Target, the NlpE C-terminal OB domain-containing protein from Pedobacter: MNTYKKLFIAFFATIFLLYSCSDEKKVDEKSKPTIIKGLYSFGPEIKSFTDCIENKEYWVADSAKTLELAYNNLGFEKPYTPVYIEAECHFVKSDTSINADYDSTMVVTKLIKISKEIPEGPCSQ

Starting minibinder: PQPPRRARRIFIRLLRRLIRARRNPRLVRELLRLLRAQNGEFPEEEFDEEEQEMLREFRRMMREAA

Modelled complex:
């Protein structure tokens, strides 16, 4: 009994150390950072960006929570109200375990502009 | 003002998540809030056959919850 429990505890400790030392999946350099303009919609379940010129929709990855904070500060009452943004980002293939509905994910690295008012152009049709 | 087409896309994505996941009251509330923001209307003709089936399943869920 005690011998098996000691082995079991040692086994868990070993797994825990391996888990702590696991490599973070490194982002391959698949695309260079770019500046993109379009409409952002945010809510508890969906974080979506639309390139209004190409009419392409992306999941939004915002690990620094920069877009989320800025969006919430605008104070919308209606969910998913679109706002105009300009952002620096790169694109990766979406993780199907999280974003099965989206082929590509926009990884935001810098928020340049956010506005309730949508400028005249492809987004204001 | 955003065209109804964008709101419809978000509604369908939420609906797809609801159907894949087991019942989720927070997700139902979001769907209902989005419907209210669109005056309860999305043109059914703009939904494809799969989307219409998902919509029928949602209506069934709502009837059984009443």
């Amino acid at each position: 009994m005690n011998t098996y429990k000691k082995l079991f505890i040692a086994f868990f400790a070993t797994i825990f150390l391996l888990y702590s030392c696991s490599d973070e999946k490194k982002v391959d350099e698949k695309s260079k950072p770019t500046i993109i303009k379009g409409l952002y919609s945010f809510g508890p379940e969906i974080k979506s960006f639309t390139d209004c010129i190409e009419n392409k929709e992306y999941w939004v990855a915002d690990s620094a929570k920069t877009l989320e904070l800025a969006y919430n500060n605008l104070g919308f009452e209606k969910p998913y109200t679109p706002v105009y943004i300009e952002a620096e980002c790169h694109f990766v293939k979406s993780d199907t375990s999280i974003n099965a509905d989206y082929d590509s994910t926009m990884v935001v690295t810098k928020l340049i502009k956010i506005s309730k008012e949508i400028p005249e152009g492809p987004c204001s049709q | 003002p955003q065209p109804p087409r964008r709101a419809r896309r978000i509604f369908i994505r939420l609906l797809r998540r609801l159907i894949r996941a087991r019942r989720n009251p927070r997700l139902v509330r979001e769907l209902l809030r989005l419907l209210r923001a669109q005056n309860g209307e999305f043109p059914e003709e703009e939904f494809d056959e799969e989307e219409q089936e998902m919509l029928r399943e949602f209506r069934r869920m709502m009837r059984e919850a009443a």

All structures and binding outcomes described here were predicted computationally, not measured.

## Mutant 1: E30Y

E30Y, in the binder's second helix, was predicted to destabilize the complex. The original glutamate lay against target P44 and formed a hydrogen bond with target Y80. With tyrosine there, the binder could not be placed reliably on the target. A bulky ring probably could not reproduce the carboxylate's bond in the same space. The starting design remained the baseline.

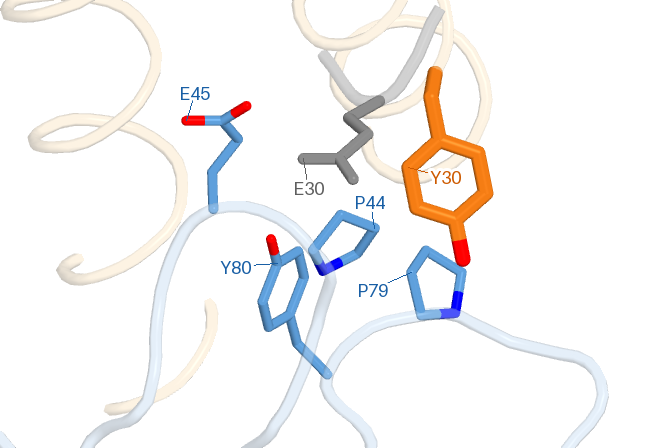
E30Y near target P44, E45, P79 and Y80, with the old side chain in gray, the new one in orange and target residues in blue. These views use one predicted model apiece and draw its polar contacts as dashes; the description keeps to bonds found in a majority of the models.

## Mutant 2: N24S

The loop mutation N24S was predicted to be advantageous, and it became the baseline. Neither asparagine nor serine made lasting contact with the target, but the second helix gained contacts: R26 with target E45, E30 with target Y80 and A37 with target K78. Binder L14 lost touch with target Y80. The benefit was presumably indirect, with the loop influencing how the following helix settled.

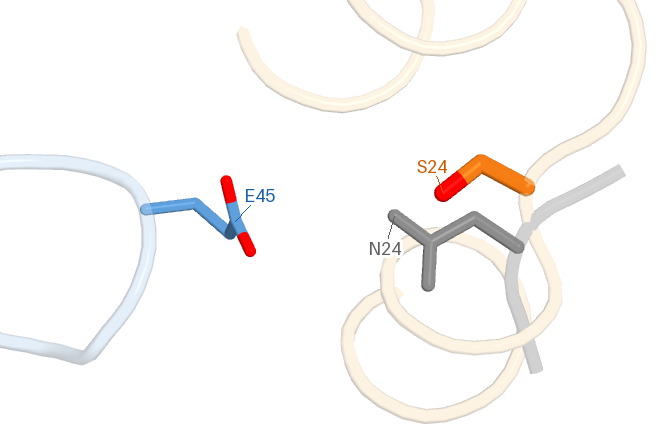
N24S, shown with target E45.

## Mutant 3: I10L

I10L, in the first helix, was predicted to be highly damaging and was discarded. Isoleucine had rested against target Y80, whereas the leucine mutant had no dependable bound structure. The two side chains are equal in size, but isoleucine branches closer to the backbone, so this site appeared to select for shape as well as hydrophobicity.

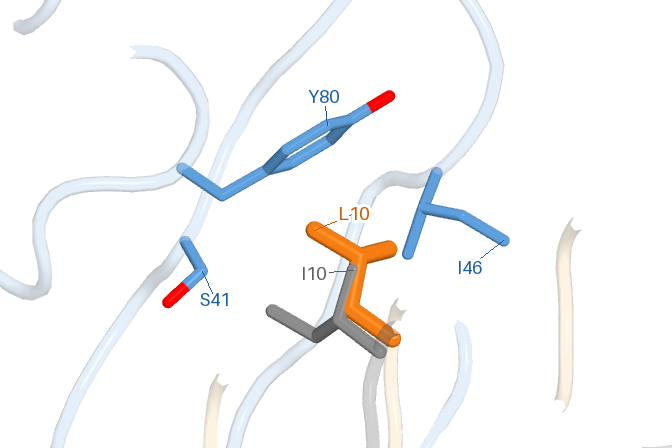
I10L beside target S41, I46 and Y80.

## Mutant 4: E30M

Methionine at binder position 30 was predicted to destabilize the complex severely, so the baseline stayed. E30 now touched target P44, E45 and Y80 and still hydrogen-bonded to Y80, but the mutant's position on the target was uncertain. Methionine offers similar reach without the carboxylate, which suggested that filling the space was not enough.

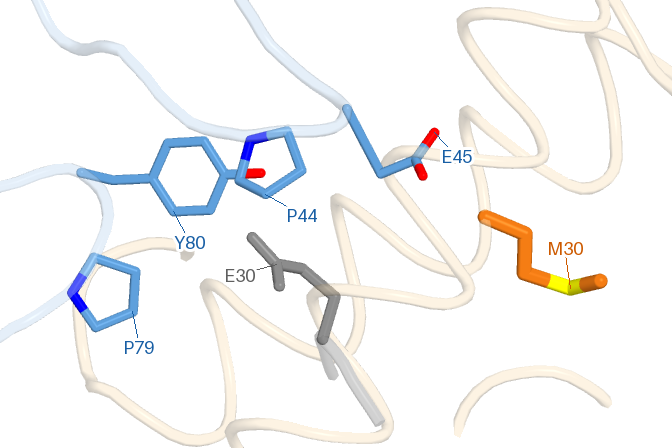
E30M among target P44, E45, P79 and Y80.

## Mutant 5: I10L and R33I

Together, I10L and R33I were predicted to do heavy damage and were dropped. In the baseline, I10 met target Y80, and R33 in the second helix lay against target P79. No reliable arrangement emerged for the mutant. Since I10L was very harmful by itself, the pair revealed little about R33I.

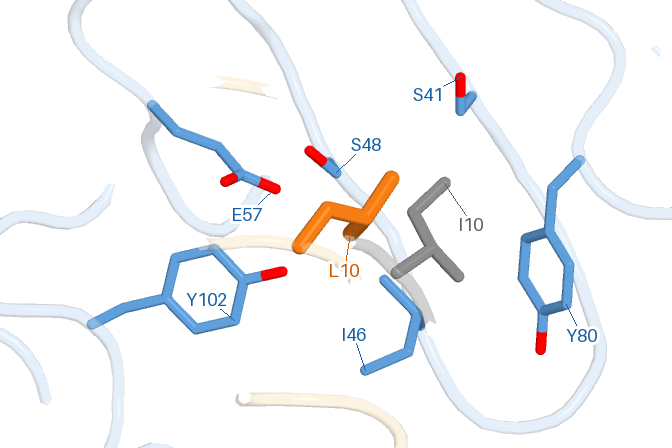
I10L with target S41, I46, S48, E57, Y80 and Y102.

## Mutant 6: A37D

A37D, in the second helix, was predicted to destabilize the complex sharply and was not kept. Alanine had sat against target K78, and aspartate left the binding mode unresolved. An acid beside a lysine may look attractive, but a close contact can leave too little room or water for a charged group. Aspartate is also less suited to a helix than alanine.

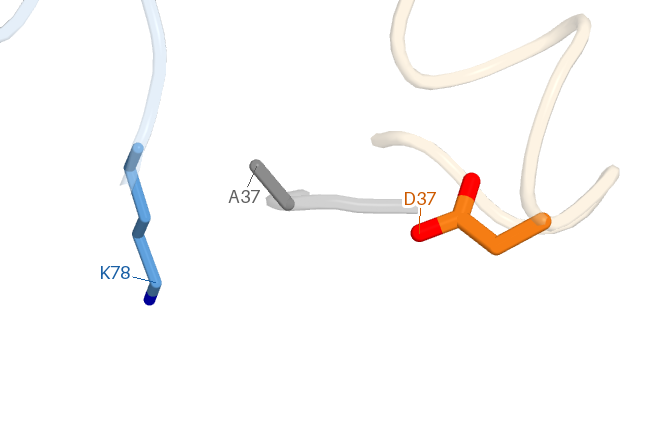
A37D next to target K78.

## Mutant 7: P3A and R6K

The first-helix pair P3A and R6K was predicted to stabilize the complex, and both mutations entered the baseline. P3 had made no stable contact, whereas A3 reached target P82. R6 had touched target L39 and P82 and hydrogen-bonded to target S41 and T50. K6 lay along target L39, Y40, S41, S48, T50 and P82, bonding to the T50 side chain and to both the side chain and backbone of S48.

Binder Q2 also gained contact with target C52 and C123, including a hydrogen bond to the C52 backbone, while binder R26 stopped resting against target E45. Lysine's slimmer tip may have fitted the target's strands better, and removing proline may have let the helix start adjust. Neither mutation could be credited alone.

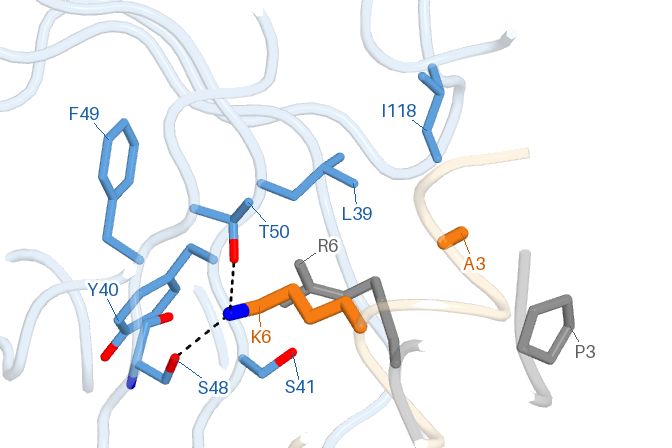
R6K and P3A, with target residues including L39, Y40, S41, S48 and T50.

## Mutant 8: A7L

A7L, also in the first helix, was predicted to be strongly advantageous and joined the baseline. Alanine had no consistent target contact, but leucine reached target Y80 and P82. Their rings offer a hydrophobic surface, which the longer side chain probably helped bury.

Elsewhere, binder R9 gained contact with target E57, R26 with target E45 and A37 with target P79. Binder R13 gave up its close packing with target E57 and D101 and its hydrogen bond to target Y102, losses that the gains apparently outweighed.

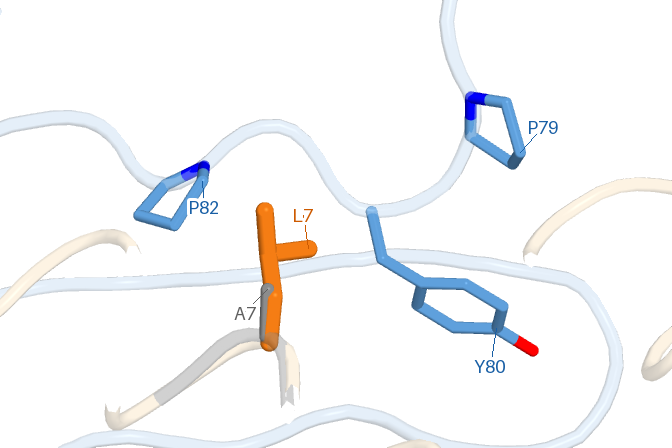
A7L alongside target P79, Y80 and P82.

## Mutant 9: R33M and R60E

Combining R33M with R60E was predicted to be very damaging, and neither was retained. R33 had lain against target P79, while R60, in the third helix, had no regular contact with the target. The mutant could not be positioned with confidence. Either the altered contact with P79 or the distant charge reversal could have been responsible.

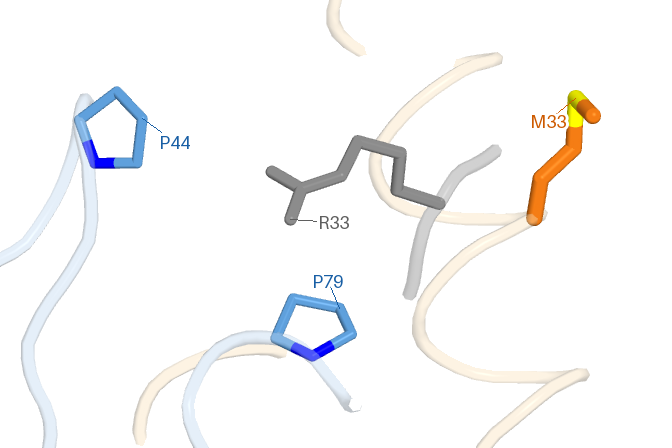
R33M near target P44 and P79.

## Mutant 10: R23E and G40E

The loop mutations R23E and G40E were predicted to destabilize the complex greatly, leaving the baseline unchanged. Neither original residue held a target contact, so the contacts did not explain why the mutant lacked a well-defined binding mode. Added negative charge near a partly acidic target surface, or the loss of a flexible glycine, might have contributed.

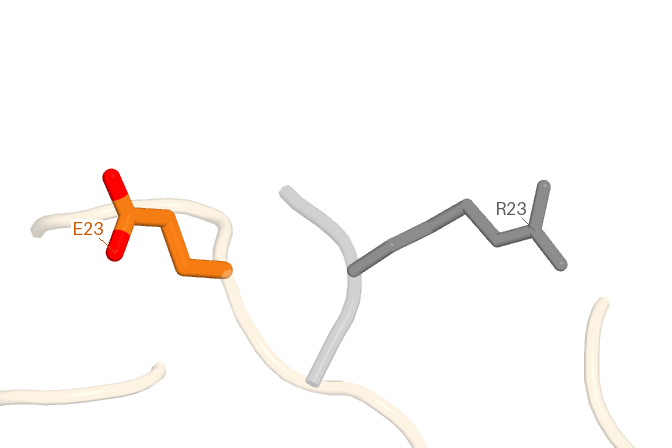
R23E, with no target residue close enough to be drawn.

## Mutant 11: L14V

Shortening binder L14 to valine was predicted to be highly damaging, and leucine stayed. L14, in the first helix, touched target E45 and I46, and V14 kept these and added target Y80. However, binder I10 lost target I46, and binder R26 no longer lay against target E45. Binder R17 gained contact with I46 but lost its hydrogen bond to the E45 backbone. The shorter, branched side chain seemed to shift its neighbors, a reminder that an added contact can come at a cost elsewhere.

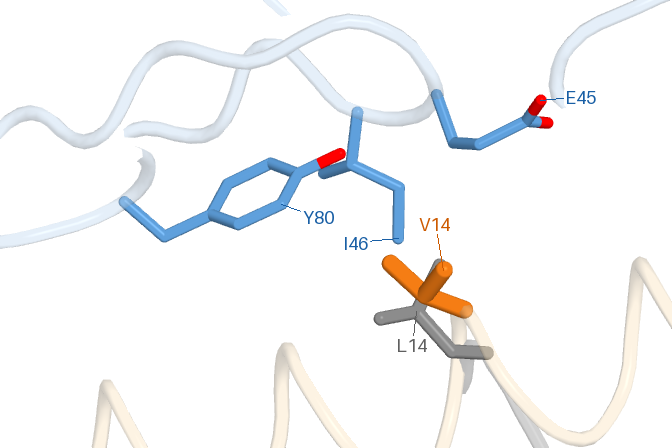
L14V with target E45, I46 and Y80.

## Mutant 12: R26Q

For R26Q, in the second helix, the prediction was a large destabilization, and it was rejected. Arginine had rested against target E45 and formed a salt bridge with it. Glutamine, shorter and neutral, made no lasting contact. Binder L14 picked up target Y80, but Q2 lost its bond to the target C52 backbone, R9 its packing with target E57 and A37 its contact with target P79. The salt bridge may therefore have steadied the wider interface.

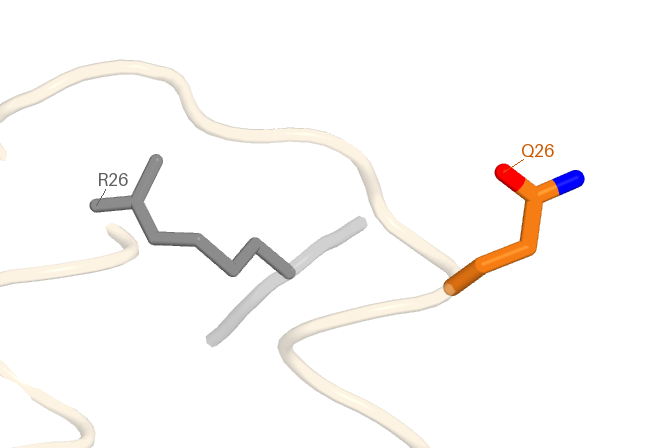
R26Q, with no target residue near enough to be shown.

## Mutant 13: K6Q and R26Q

K6Q paired with R26Q was predicted to be severely damaging and was set aside. Q6 kept side-chain hydrogen bonds to target S48 and T50 and contact with target P82, but lacked lysine's bond to the S48 backbone and its broad fit along the strands. Q26 again lost the salt bridge to target E45.

Binder I10 and L14 gained target S41 and Y80, respectively, while R17, L27 and E30 lost contacts with the target's P44–E45 loop. Because R26Q alone was very harmful, the cost of K6Q remained unclear.

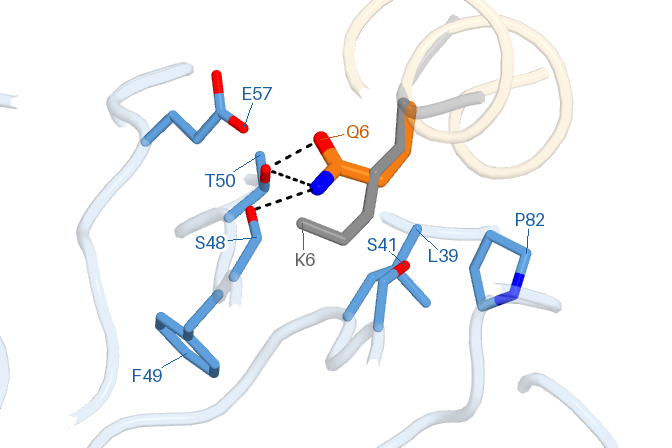
K6Q among target residues including L39, S41, S48, T50 and P82.

## Mutant 14: I10L

On the current baseline, I10L was again predicted to destabilize the complex severely and was not adopted. I10 now touched both target I46 and Y80, and leucine again gave no trustworthy bound structure. The improvements nearby had apparently not relaxed the preference for isoleucine's shape.

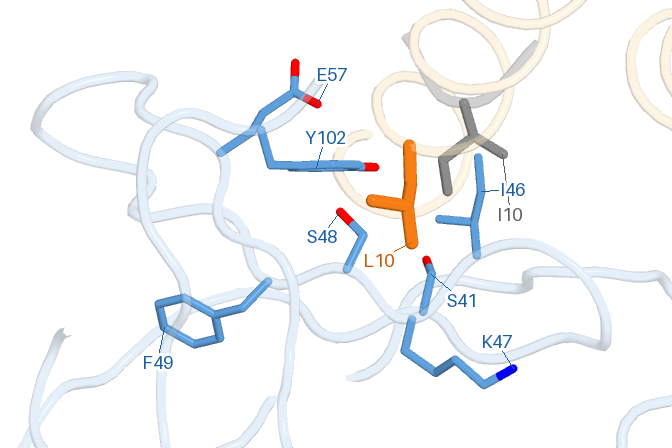
I10L with target residues including S41, I46, S48 and Y102.

## Mutant 15: I10L and E30D

I10L together with E30D was predicted to be very damaging, so the baseline held. I10 had met target I46 and Y80, and E30 had met target P44, E45 and Y80, but the mutant's placement was uncertain. Aspartate keeps the charge with less reach and might have missed the hydrogen bond to Y80, although I10L could account for the outcome alone.

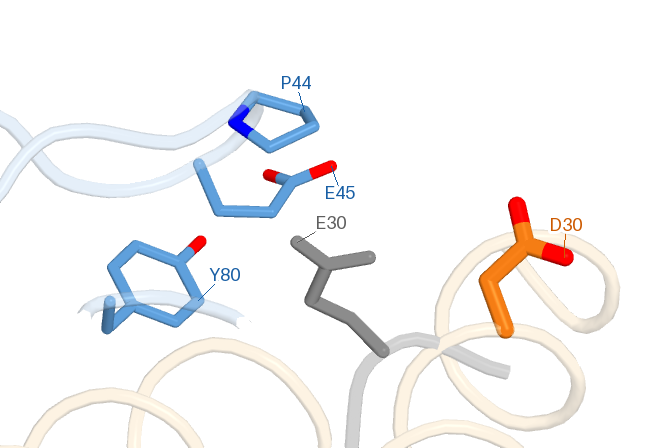
E30D near target P44, E45 and Y80.

## Mutant 16: L34E

A large destabilization was predicted for L34E, in the second helix, and it was discarded. Leucine only grazed target P79 and Y80, and glutamate made no steady contact. Binder R9 gained a hydrogen bond to target N55 and L14 reached target Y80, but R17 lost its bond to the target E45 backbone, and R26 lost both its packing and its salt bridge with E45. L34 may have supported the arrangement of the binder's helices, a role poorly suited to a charged residue.

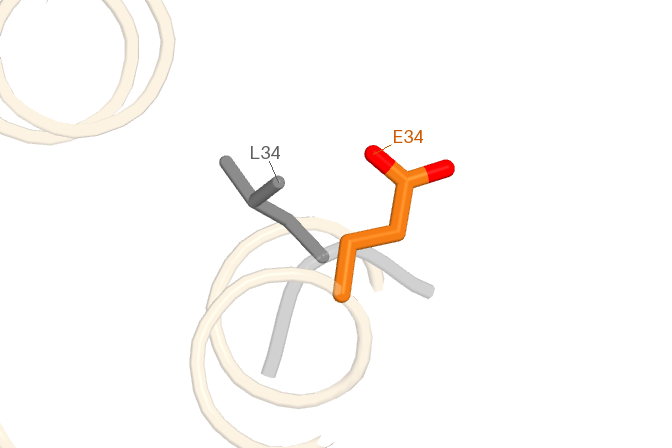
L34E, with no target residue within drawing range.

## Mutant 17: R26V

Valine in place of binder R26 was predicted to be highly damaging and was not carried forward. The baseline's arginine paired with target E45, whereas the mutant could not be docked reliably. Like glutamine, valine lacks the length and positive charge that this acidic partner appeared to need.

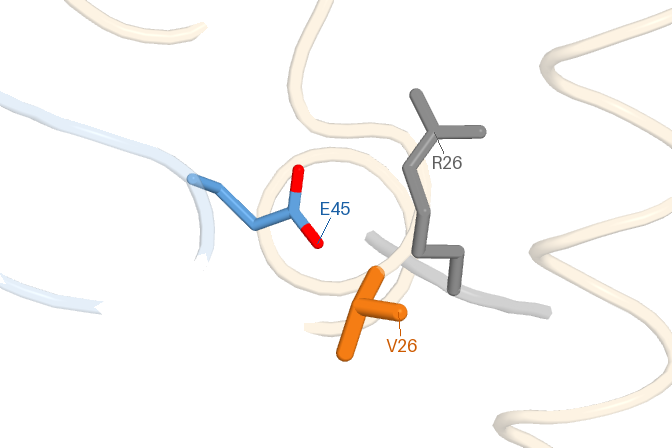
R26V beside target E45.

## Mutant 18: E30S

E30S was predicted to destabilize the complex strongly, and glutamate was retained. E30 had lain against target P44, E45 and Y80, with a hydrogen bond to Y80, but serine left the bound structure in doubt. Serine can form hydrogen bonds, yet was probably too short here. Taken with tyrosine and methionine, it suggested a need for both reach and a well-placed acceptor.

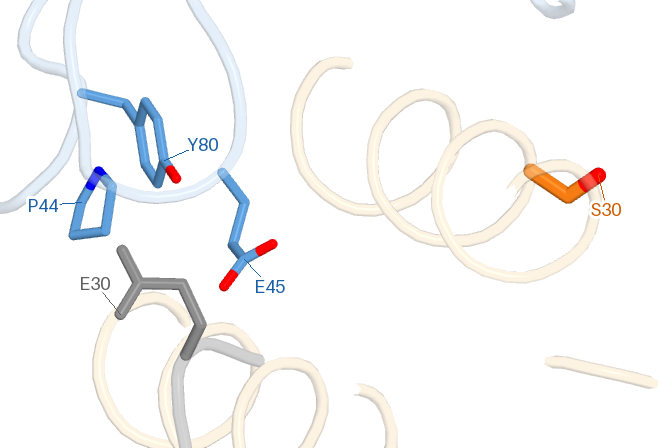
E30S with target P44, E45 and Y80.

## Mutant 19: R26Q and E30D

The combination of R26Q and E30D was predicted to do severe damage and was rejected. It replaced both the arginine paired with target E45 and the glutamate bonded to target Y80, and no convincing binding mode remained. As R26Q was already very harmful, the effect of E30D again could not be separated.

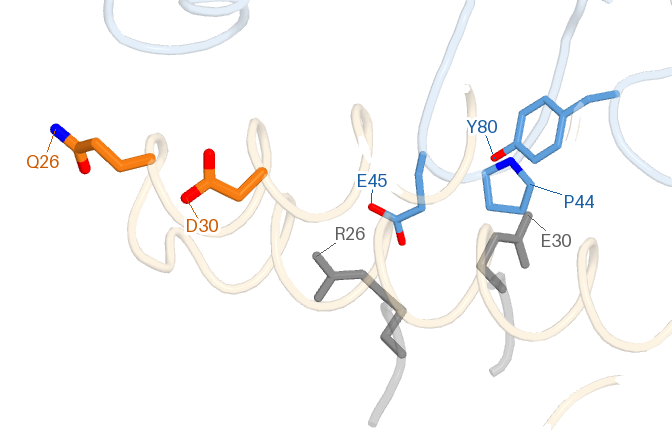
E30D and R26Q, shown with target P44, E45 and Y80.

## What the predictions favor

The best design was mutant 8, which carried P3A, R6K, A7L and N24S. It was predicted to form a far more stable complex than the starting design, with a confidently modelled interface.

Final minibinder: PQAPRKLRRIFIRLLRRLIRARRSPRLVRELLRLLRAQNGEFPEEEFDEEEQEMLREFRRMMREAA

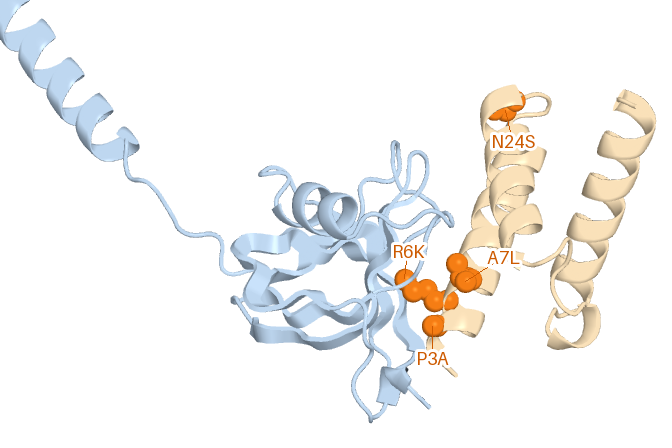
The final complex, with the target in pale blue, the binder in pale orange and the side chains that differ from the start as orange spheres.

The predictions favored a closely fitted hydrophobic face on the first helix: leucine at 7 against target Y80 and P82, isoleucine at 10 against target I46 and Y80, and leucine at 14 against target E45 and I46. Alanine at 3 and lysine at 6 were favored as a pair, with the lysine bonding to target S48 and T50. Binder R9, R13 and R17 formed salt bridges to target E57 or D101, though they were never mutated.

On the second helix, the predictions favored a long, positive side chain at 26 for target E45, glutamate at 30 for target Y80, leucine at 34 and a small residue at 37 beside target K78 and P79. Serine was preferred to asparagine in the preceding loop. The changes to avoid were reshaping the side chains at 10 and 14, neutralizing 26 or 30, and placing acids at 34 or 37. Both pairs that introduced acids away from the interface also fared poorly in the predictions.